The target is an acyl-CoA thioester hydrolase from Cytophagales.

Target sequence: MTTKEVLQKITESKSIIRFQDCDPFAHLNNAKYLDYFFNAREDQVPKLYGFNIADIFQEFKAAWVVYQHHIAYVKPAMFGEWVNIYSRIVNYDENTVVVEYYMTDEKGKDLKCLLWTTFKFVELKTGKKSTHPDKVENFLKKVYYNIGFTENPININDRVKEIKNELASS

Starting binder sequence: GLEASLRREANGDYTLRVEIRPDNGPDSYENTIVQQVRGETPQEALDASYFDDPDDRRKAQAFVDAQ

Predicted structure:
């Protein structure tokens, strides 16, 4: 059954910050933010879009591998706090995907962390970059959200300010 | 303050980690920026990194040069 495509270009979910992930000051350990972000997107993309990366892996013998992280830790998340987690595709080309993730408090007022992760699509047998198949390209076109990535890198601090302004006006 | 580290990957690539922490006191991590960038050499990883402040770029270059 074909469902009408929803032009929702952002995933959204809630998570609770767990004791085992926090440092002695009850702050979410900086290294653990990636786990919260990646788990949230892995949960939400299949639900929202019907897109399953395991099927891509099985069909094309290729996978996305992490090439780069760029992270801004703005305000700590606390043990026992409910947080909102958002993600969207903010750039792509024939072998690359850049995902933006960010975390806010439960009320959506305070930005806690912003992450950009660059993935490269690679053929598993050779380890070489592989071109996105049509199925992947079609997905990326539908969900891509332009935040102004250009030939030059966007300053992550400027993006932090943009998101803070968006949250304040909501 | 800038802190840098370099890790060699199993395939021979390098991962450069640069952490830039504002001087907000010993227990404040607000507005800390971290980059982790992979390159075939330490210099390639640095060249693919972004720096807003030229002093930070120079410090990261000095770290790479010392490796």

All structures and binding effects here are computed, and only experiments could confirm them.

Problem: What do the binder edits T32I, V34L and V37I do to the starting design?

Solution: Predicted binding is improved, and this variant becomes the parent. All three sit in the binder's third strand, which pairs with a target strand. Positions 32 and 34 keep their backbone hydrogen bonds to target Y73 and I71 and still lie against Y73, while 37 stays against target Q68. L34 adds packing on I71. Extra hydrophobic contact may help, but no edit can be credited alone.

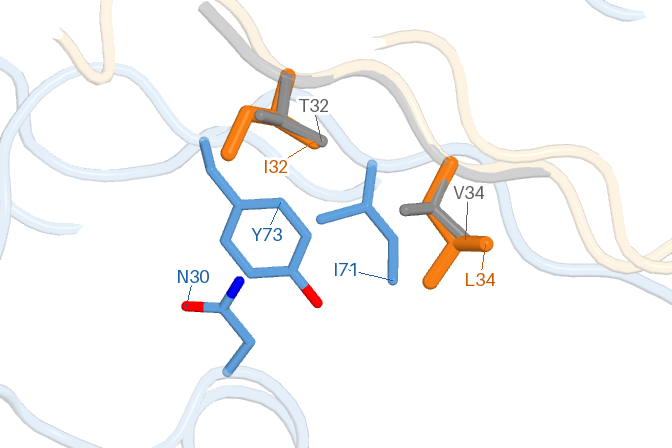
V34L and T32I near target N30, I71 and Y73, with old side chains gray, new ones orange and target residues blue. Here and below, any dashes link polar atoms that lie close in one sampled model; the discussion ignores those that don't recur across predictions.

Problem: How does Y50E, in a binder loop, compare with the parent?

Solution: Predicted affinity is higher, so Y50E is carried forward. The tyrosine touched target H70 and N155 and hydrogen-bonded to N155; glutamate keeps only the H70 contact. Elsewhere, binder Y29 gains packing on target N30, binder I33 on target N157, and binder R38 a hydrogen bond to the backbone at target Q68. Removing the ring may let the whole binder settle better.

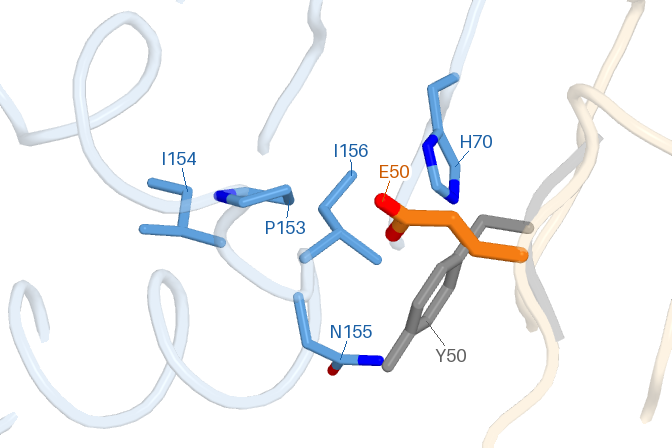
Y50E near target H70 and N155.

Problem: What follows from Y29N, I32W and I37Q together?

Solution: The variant scores far below the parent, with no reliable placement on the target. In the parent, binder loop residue Y29 hydrogen-bonds to target N30 and Y33 and lies against N30 and Y73 through P76. Asparagine probably cannot span that patch, though the changes against target Y73 and Q68 could also matter.

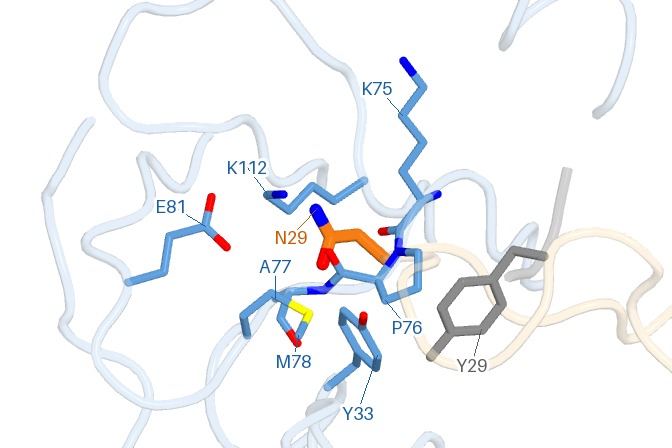
Y29N overlaid on the parent's pose, near target Y33, K75 and P76.

Problem: What does N31E do in the binder's pairing strand?

Solution: Predicted binding is much weaker, and the pose becomes uncertain. Binder N31 makes a backbone hydrogen bond with target Y73 and also hydrogen-bonds to target N157. Glutamate is longer and charged, which suggests that this site suits a short, neutral amide.

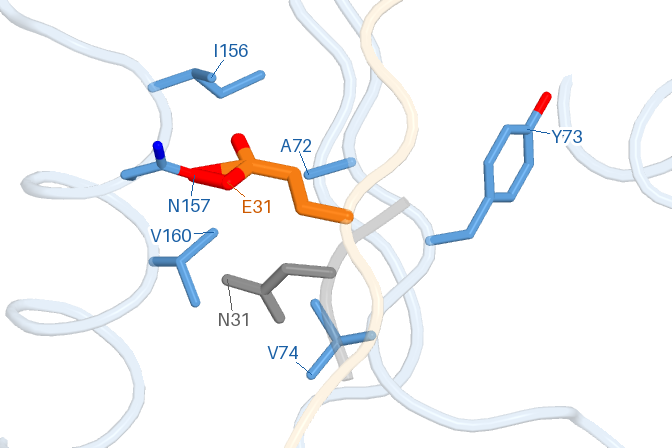
N31E near target Y73, V74 and N157.

Problem: How do Y29V, I32M and R38L fare?

Solution: The predicted effect is strongly negative, and no dependable complex emerges. Valine lacks the ring and hydroxyl of binder Y29, methionine puts a flexible chain against target Y73, and leucine replaces the arginine resting on target Y67. Their contributions cannot be separated.

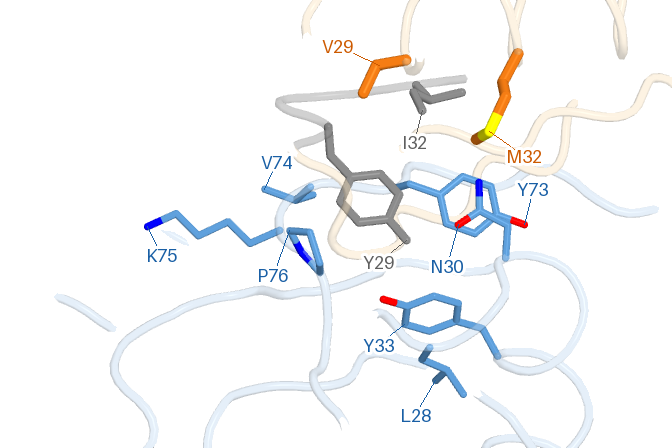
Y29V and I32M overlaid on the parent's pose, near target N30, Y33 and Y73.

Problem: What happens with I32A alone?

Solution: Predicted affinity is far lower, with no trustworthy pose. Alanine can still make backbone hydrogen bonds but offers little surface to target Y73. Isoleucine and the original threonine are both beta-branched, so they may also help hold the binder strand extended.

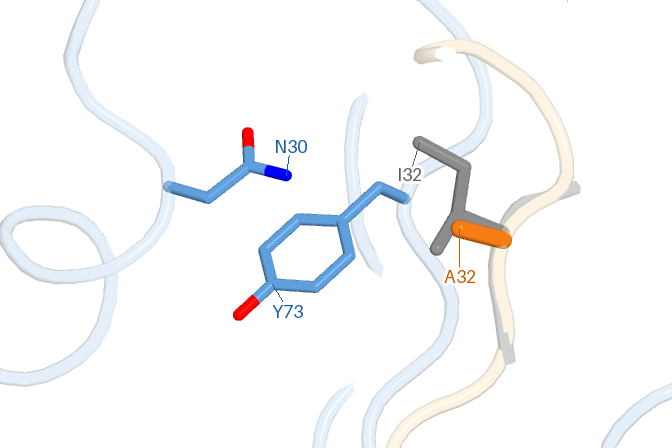
I32A near target N30 and Y73.

Problem: Where does a step combining E30N, N31L and R38K land?

Solution: It scores well below the parent and has no clear docking position. Binder E30 pairs its backbone with target V74 and forms a salt bridge to target K164, which asparagine cannot do. Leucine at 31 has no polar side chain for target N157. Either could outweigh the milder lysine swap beside target Y67.

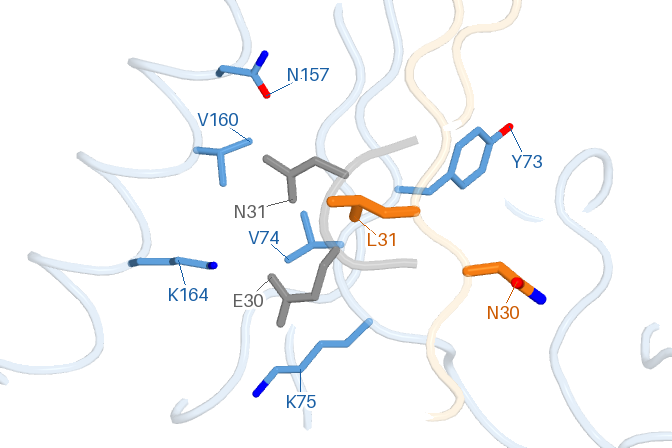
N31L and E30N overlaid on the parent's pose, near target V74, N157 and K164.

Problem: What is the effect of E50N?

Solution: Predicted binding is reduced. The shorter asparagine only grazes target H70. Binder Y29 gains target H27 but loses its contacts with target N30 and Y73, and new backbone bonds from binder N31 and R38 do not compensate. Glutamate's reach or charge seems useful here.

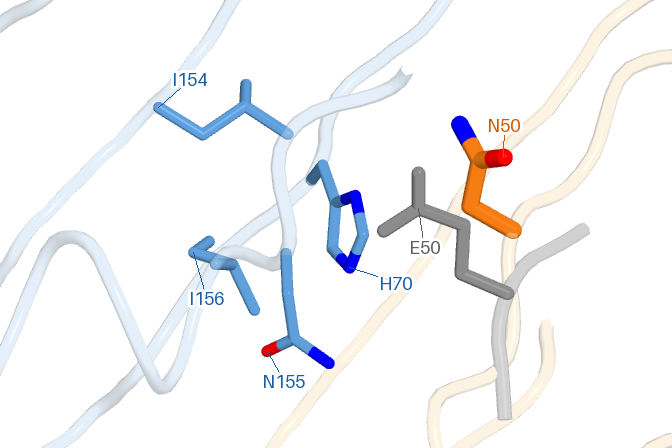
E50N near target H70 and N155.

Problem: How does the binder respond to R38L, E50Y and D52L?

Solution: Predicted binding is far weaker, and the binder's placement is unresolved. Position 50 reverts to the less favored tyrosine, and position 38 loses its arginine beside target Y67. Binder loop residue D52 hydrogen-bonds to target N155 and N157, which a leucine side chain cannot do. All three may contribute.

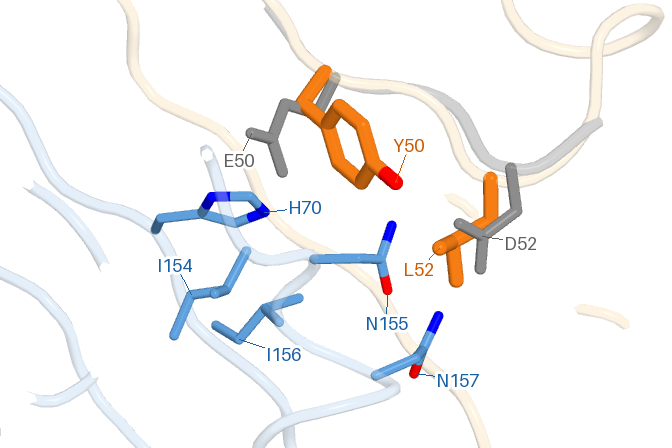
E50Y and D52L overlaid on the parent's pose, near target H70, N155 and N157.

Problem: What does Q35Y do opposite target H70?

Solution: Its predicted effect is large and negative. Tyrosine keeps the packing on H70 and adds a hydrogen bond, while binder R38 and D52 gain contacts with target Y67 and N155. However, binder Y29 loses hold of target N30 and Y73. A local gain may be paid for at the other end of the strand.

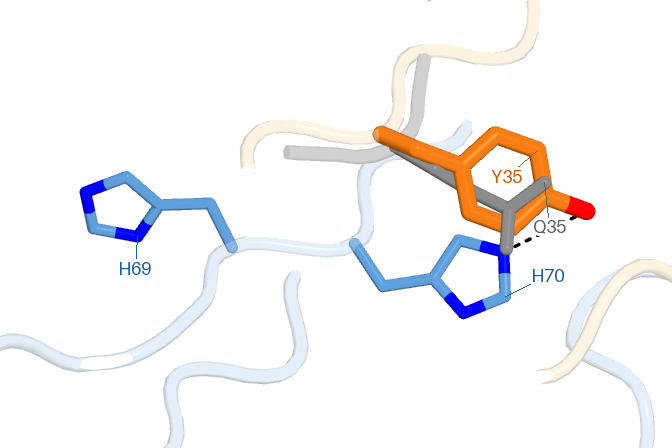
Q35Y near target H69 and H70.

Problem: What comes of D27N, in the binder loop before the strand?

Solution: Predicted affinity is lower. Binder D27 only brushes target H27, and asparagine makes no lasting contact. Binder Y29 picks up target H27 and binder N31 bonds to the backbone of target V74, but Y29 again leaves target N30 and Y73. The aspartate may act indirectly, by positioning the loop.

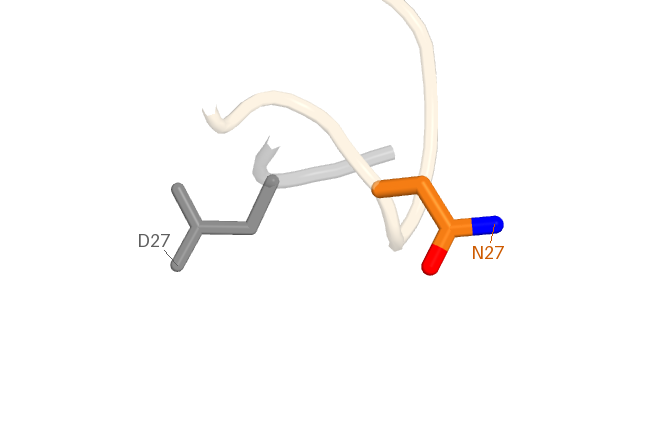
D27N, with no target residue close enough to draw.

Problem: What results from E30Q, L34P and Q36R?

Solution: Predicted binding is sharply reduced, without a credible pose. Proline lacks the backbone NH used in strand pairing, here with target I71. Glutamine at 30 gives up the salt bridge to target K164, and arginine at 36 brings a positive charge against target H69. Proline is a likely cause but is not tested alone.

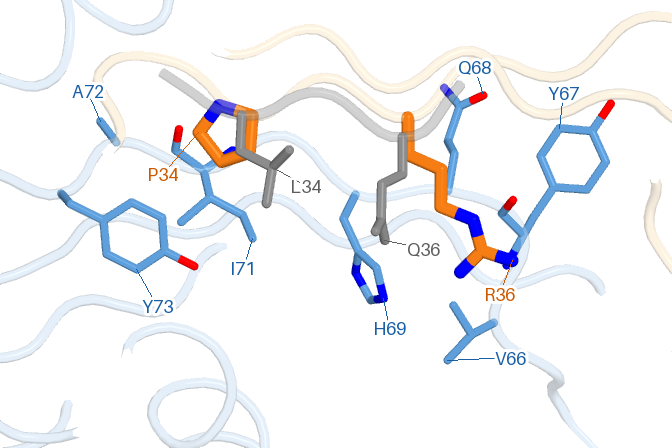
L34P and Q36R overlaid on the parent's pose, near target H69, I71 and Y73.

Problem: How does D27G compare with the parent?

Solution: It scores far lower. Glycine has no stable contact with the target, and binder Y29 once more loses target N30 and Y73. Added flexibility may unsettle the loop, although the contacts do not explain why this costs more than asparagine.

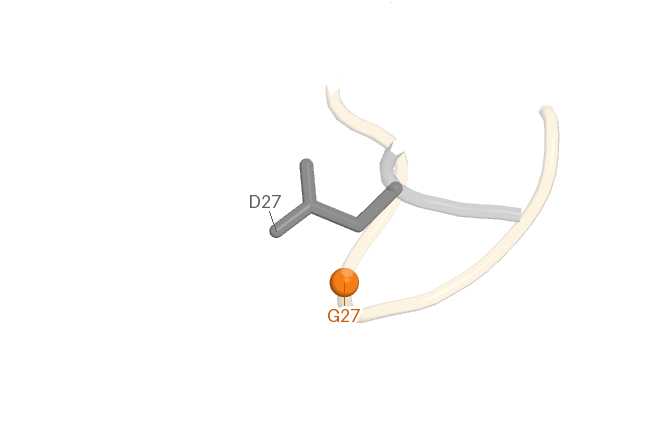
D27G, with no target residue within drawing range.

Problem: What do Y29D, N31D and Q35E do together?

Solution: Predicted affinity falls steeply, and no pose is well supported. The step removes the binder's broadly packed Y29 ring and replaces the amides facing target N157 and H70 with acids. Lost packing and clustered negative charge, close to binder E30, are both plausible causes.

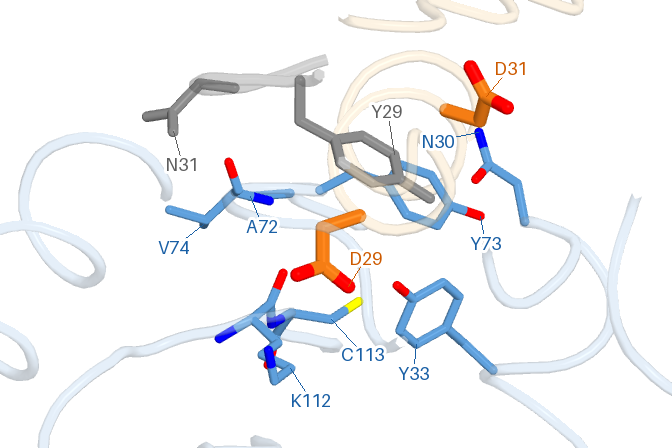
Y29D and N31D overlaid on the parent's pose, near target N30, Y33 and Y73.

Problem: What is the outcome of N31L, Q35I and D52N?

Solution: Predicted binding is much weaker, leaving the arrangement of the complex in doubt. Binder N31 and D52 both hydrogen-bond to target N157; one becomes nonpolar and the other loses its charge. Isoleucine also replaces the polar glutamine against target H70. This polar region may be poorly matched as a result.

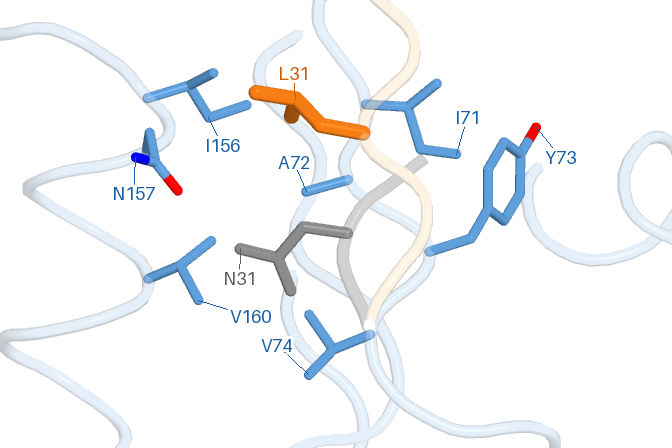
N31L near target Y73, I156 and N157.

Problem: How does a step with I33V, I37K and D52F score?

Solution: It falls far below the parent, and the binder finds no convincing position. Valine offers less surface than binder I33 to target A72, I156 and N157. Lysine puts a charge against target Q68, and phenylalanine cannot repeat aspartate's hydrogen bonds to target N155 and N157. No single cause is isolated.

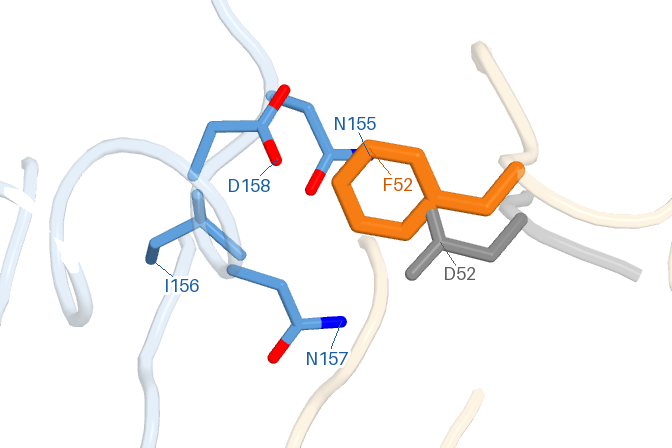
D52F overlaid on the parent's pose, near target N155 and N157.

Problem: What does L34H do by itself?

Solution: The predicted effect is strongly negative, with no reliable pose. Binder L34 rests on target I71 and Y73. A flat, polar histidine probably suits this hydrophobic surface less well than leucine or the original valine.

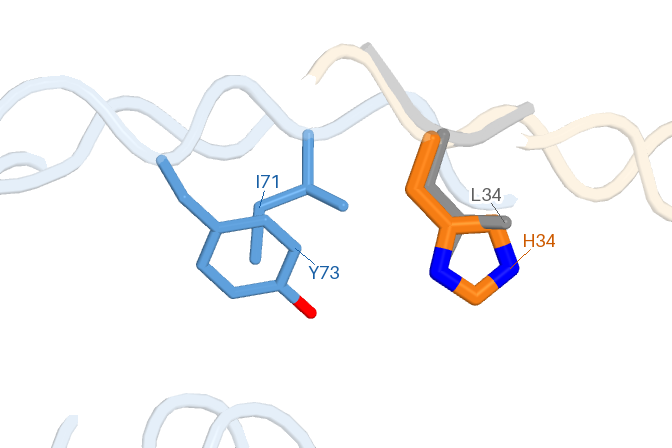
L34H near target I71 and Y73.

Problem: What follows from E30D, N31S and E50K?

Solution: Predicted affinity is far lower, and the docking is uncertain. The shorter aspartate and serine may fall short of target K164 and N157, respectively, while lysine reverses the charge beside target H70. Any of these could account for the drop.

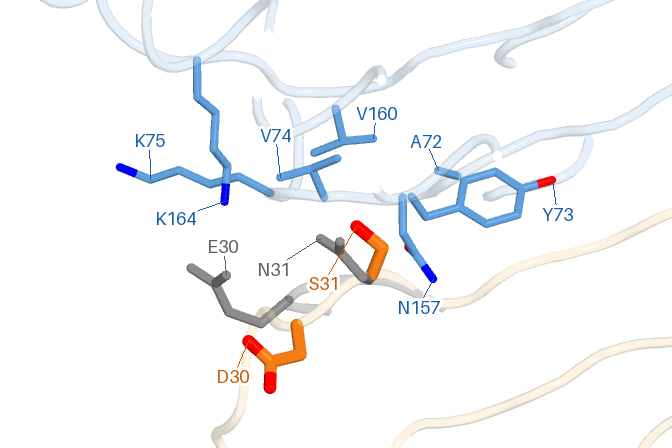
N31S and E30D near target V74, N157 and K164.

Problem: How do Q35Y, E50T and D52E fare together?

Solution: Predicted binding is reduced. Binder Y35 again hydrogen-bonds to target H70, which T50 scarcely reaches. Binder E52 packs on target N155 and hydrogen-bonds to N157 and the I156 backbone. Binder I33 loses target N157, and R38 shifts its backbone bond from target Q68 to Y67. Binder Y29 keeps its contacts, perhaps explaining why the cost is smaller than for Q35Y alone.

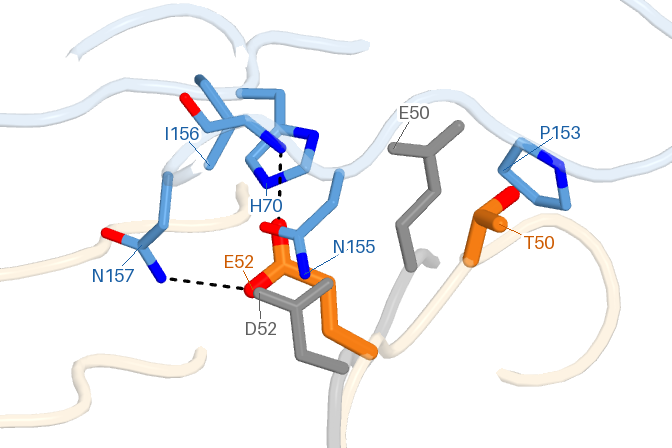
D52E and E50T near target H70, N155, I156 and N157, with the parent overlaid on the new pose.

The best design comes from the second step and carries T32I, V34L, V37I and Y50E. It scores far above the start, and its interface is predicted with confidence.

Final binder sequence: GLEASLRREANGDYTLRVEIRPDNGPDSYENIILQQIRGETPQEALDASEFDDPDDRRKAQAFVDAQ

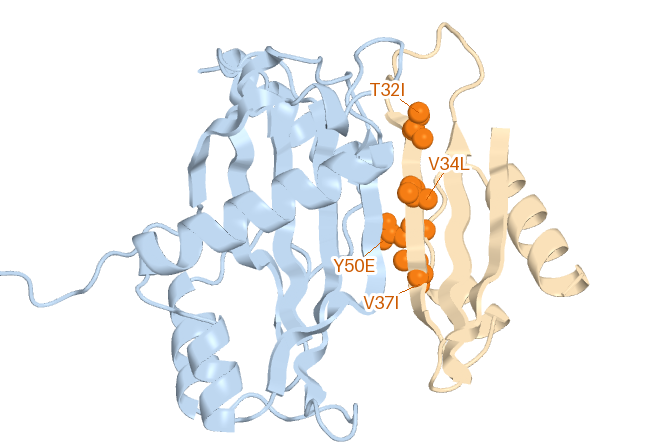
The final complex, with the target pale blue, the binder pale orange and the side chains changed from the start as orange spheres.

The predictions favor a binder strand, residues 31 to 38, paired along target Y67 to Y73. It does best with beta-branched isoleucine at 32 against target Y73 and aliphatic leucine at 34 against target I71 and Y73. Short, neutral N31 serves target N157, and glutamine is preferred to tyrosine at 35. Binder I33, Q36, I37 and R38 complete the strand, though none is tested alone.

In the preceding binder loop, the favored pattern is Y29 spread over target N30, Y33 and Y73 through P76, acidic E30 reaching target K164, and D27 apparently supporting the loop. The later binder loop offers E50 to target H70 and D52 to target N155 and N157. The evidence for Y29, E30 and D52 rests on their contacts and on combined edits.

The predictions argue against alanine at 32, histidine at 34, glutamate at 31, asparagine at 50, and asparagine or glycine at 27. Proline in the pairing strand is also suspect, as is any new contact gained while binder Y29 slips from target N30 and Y73.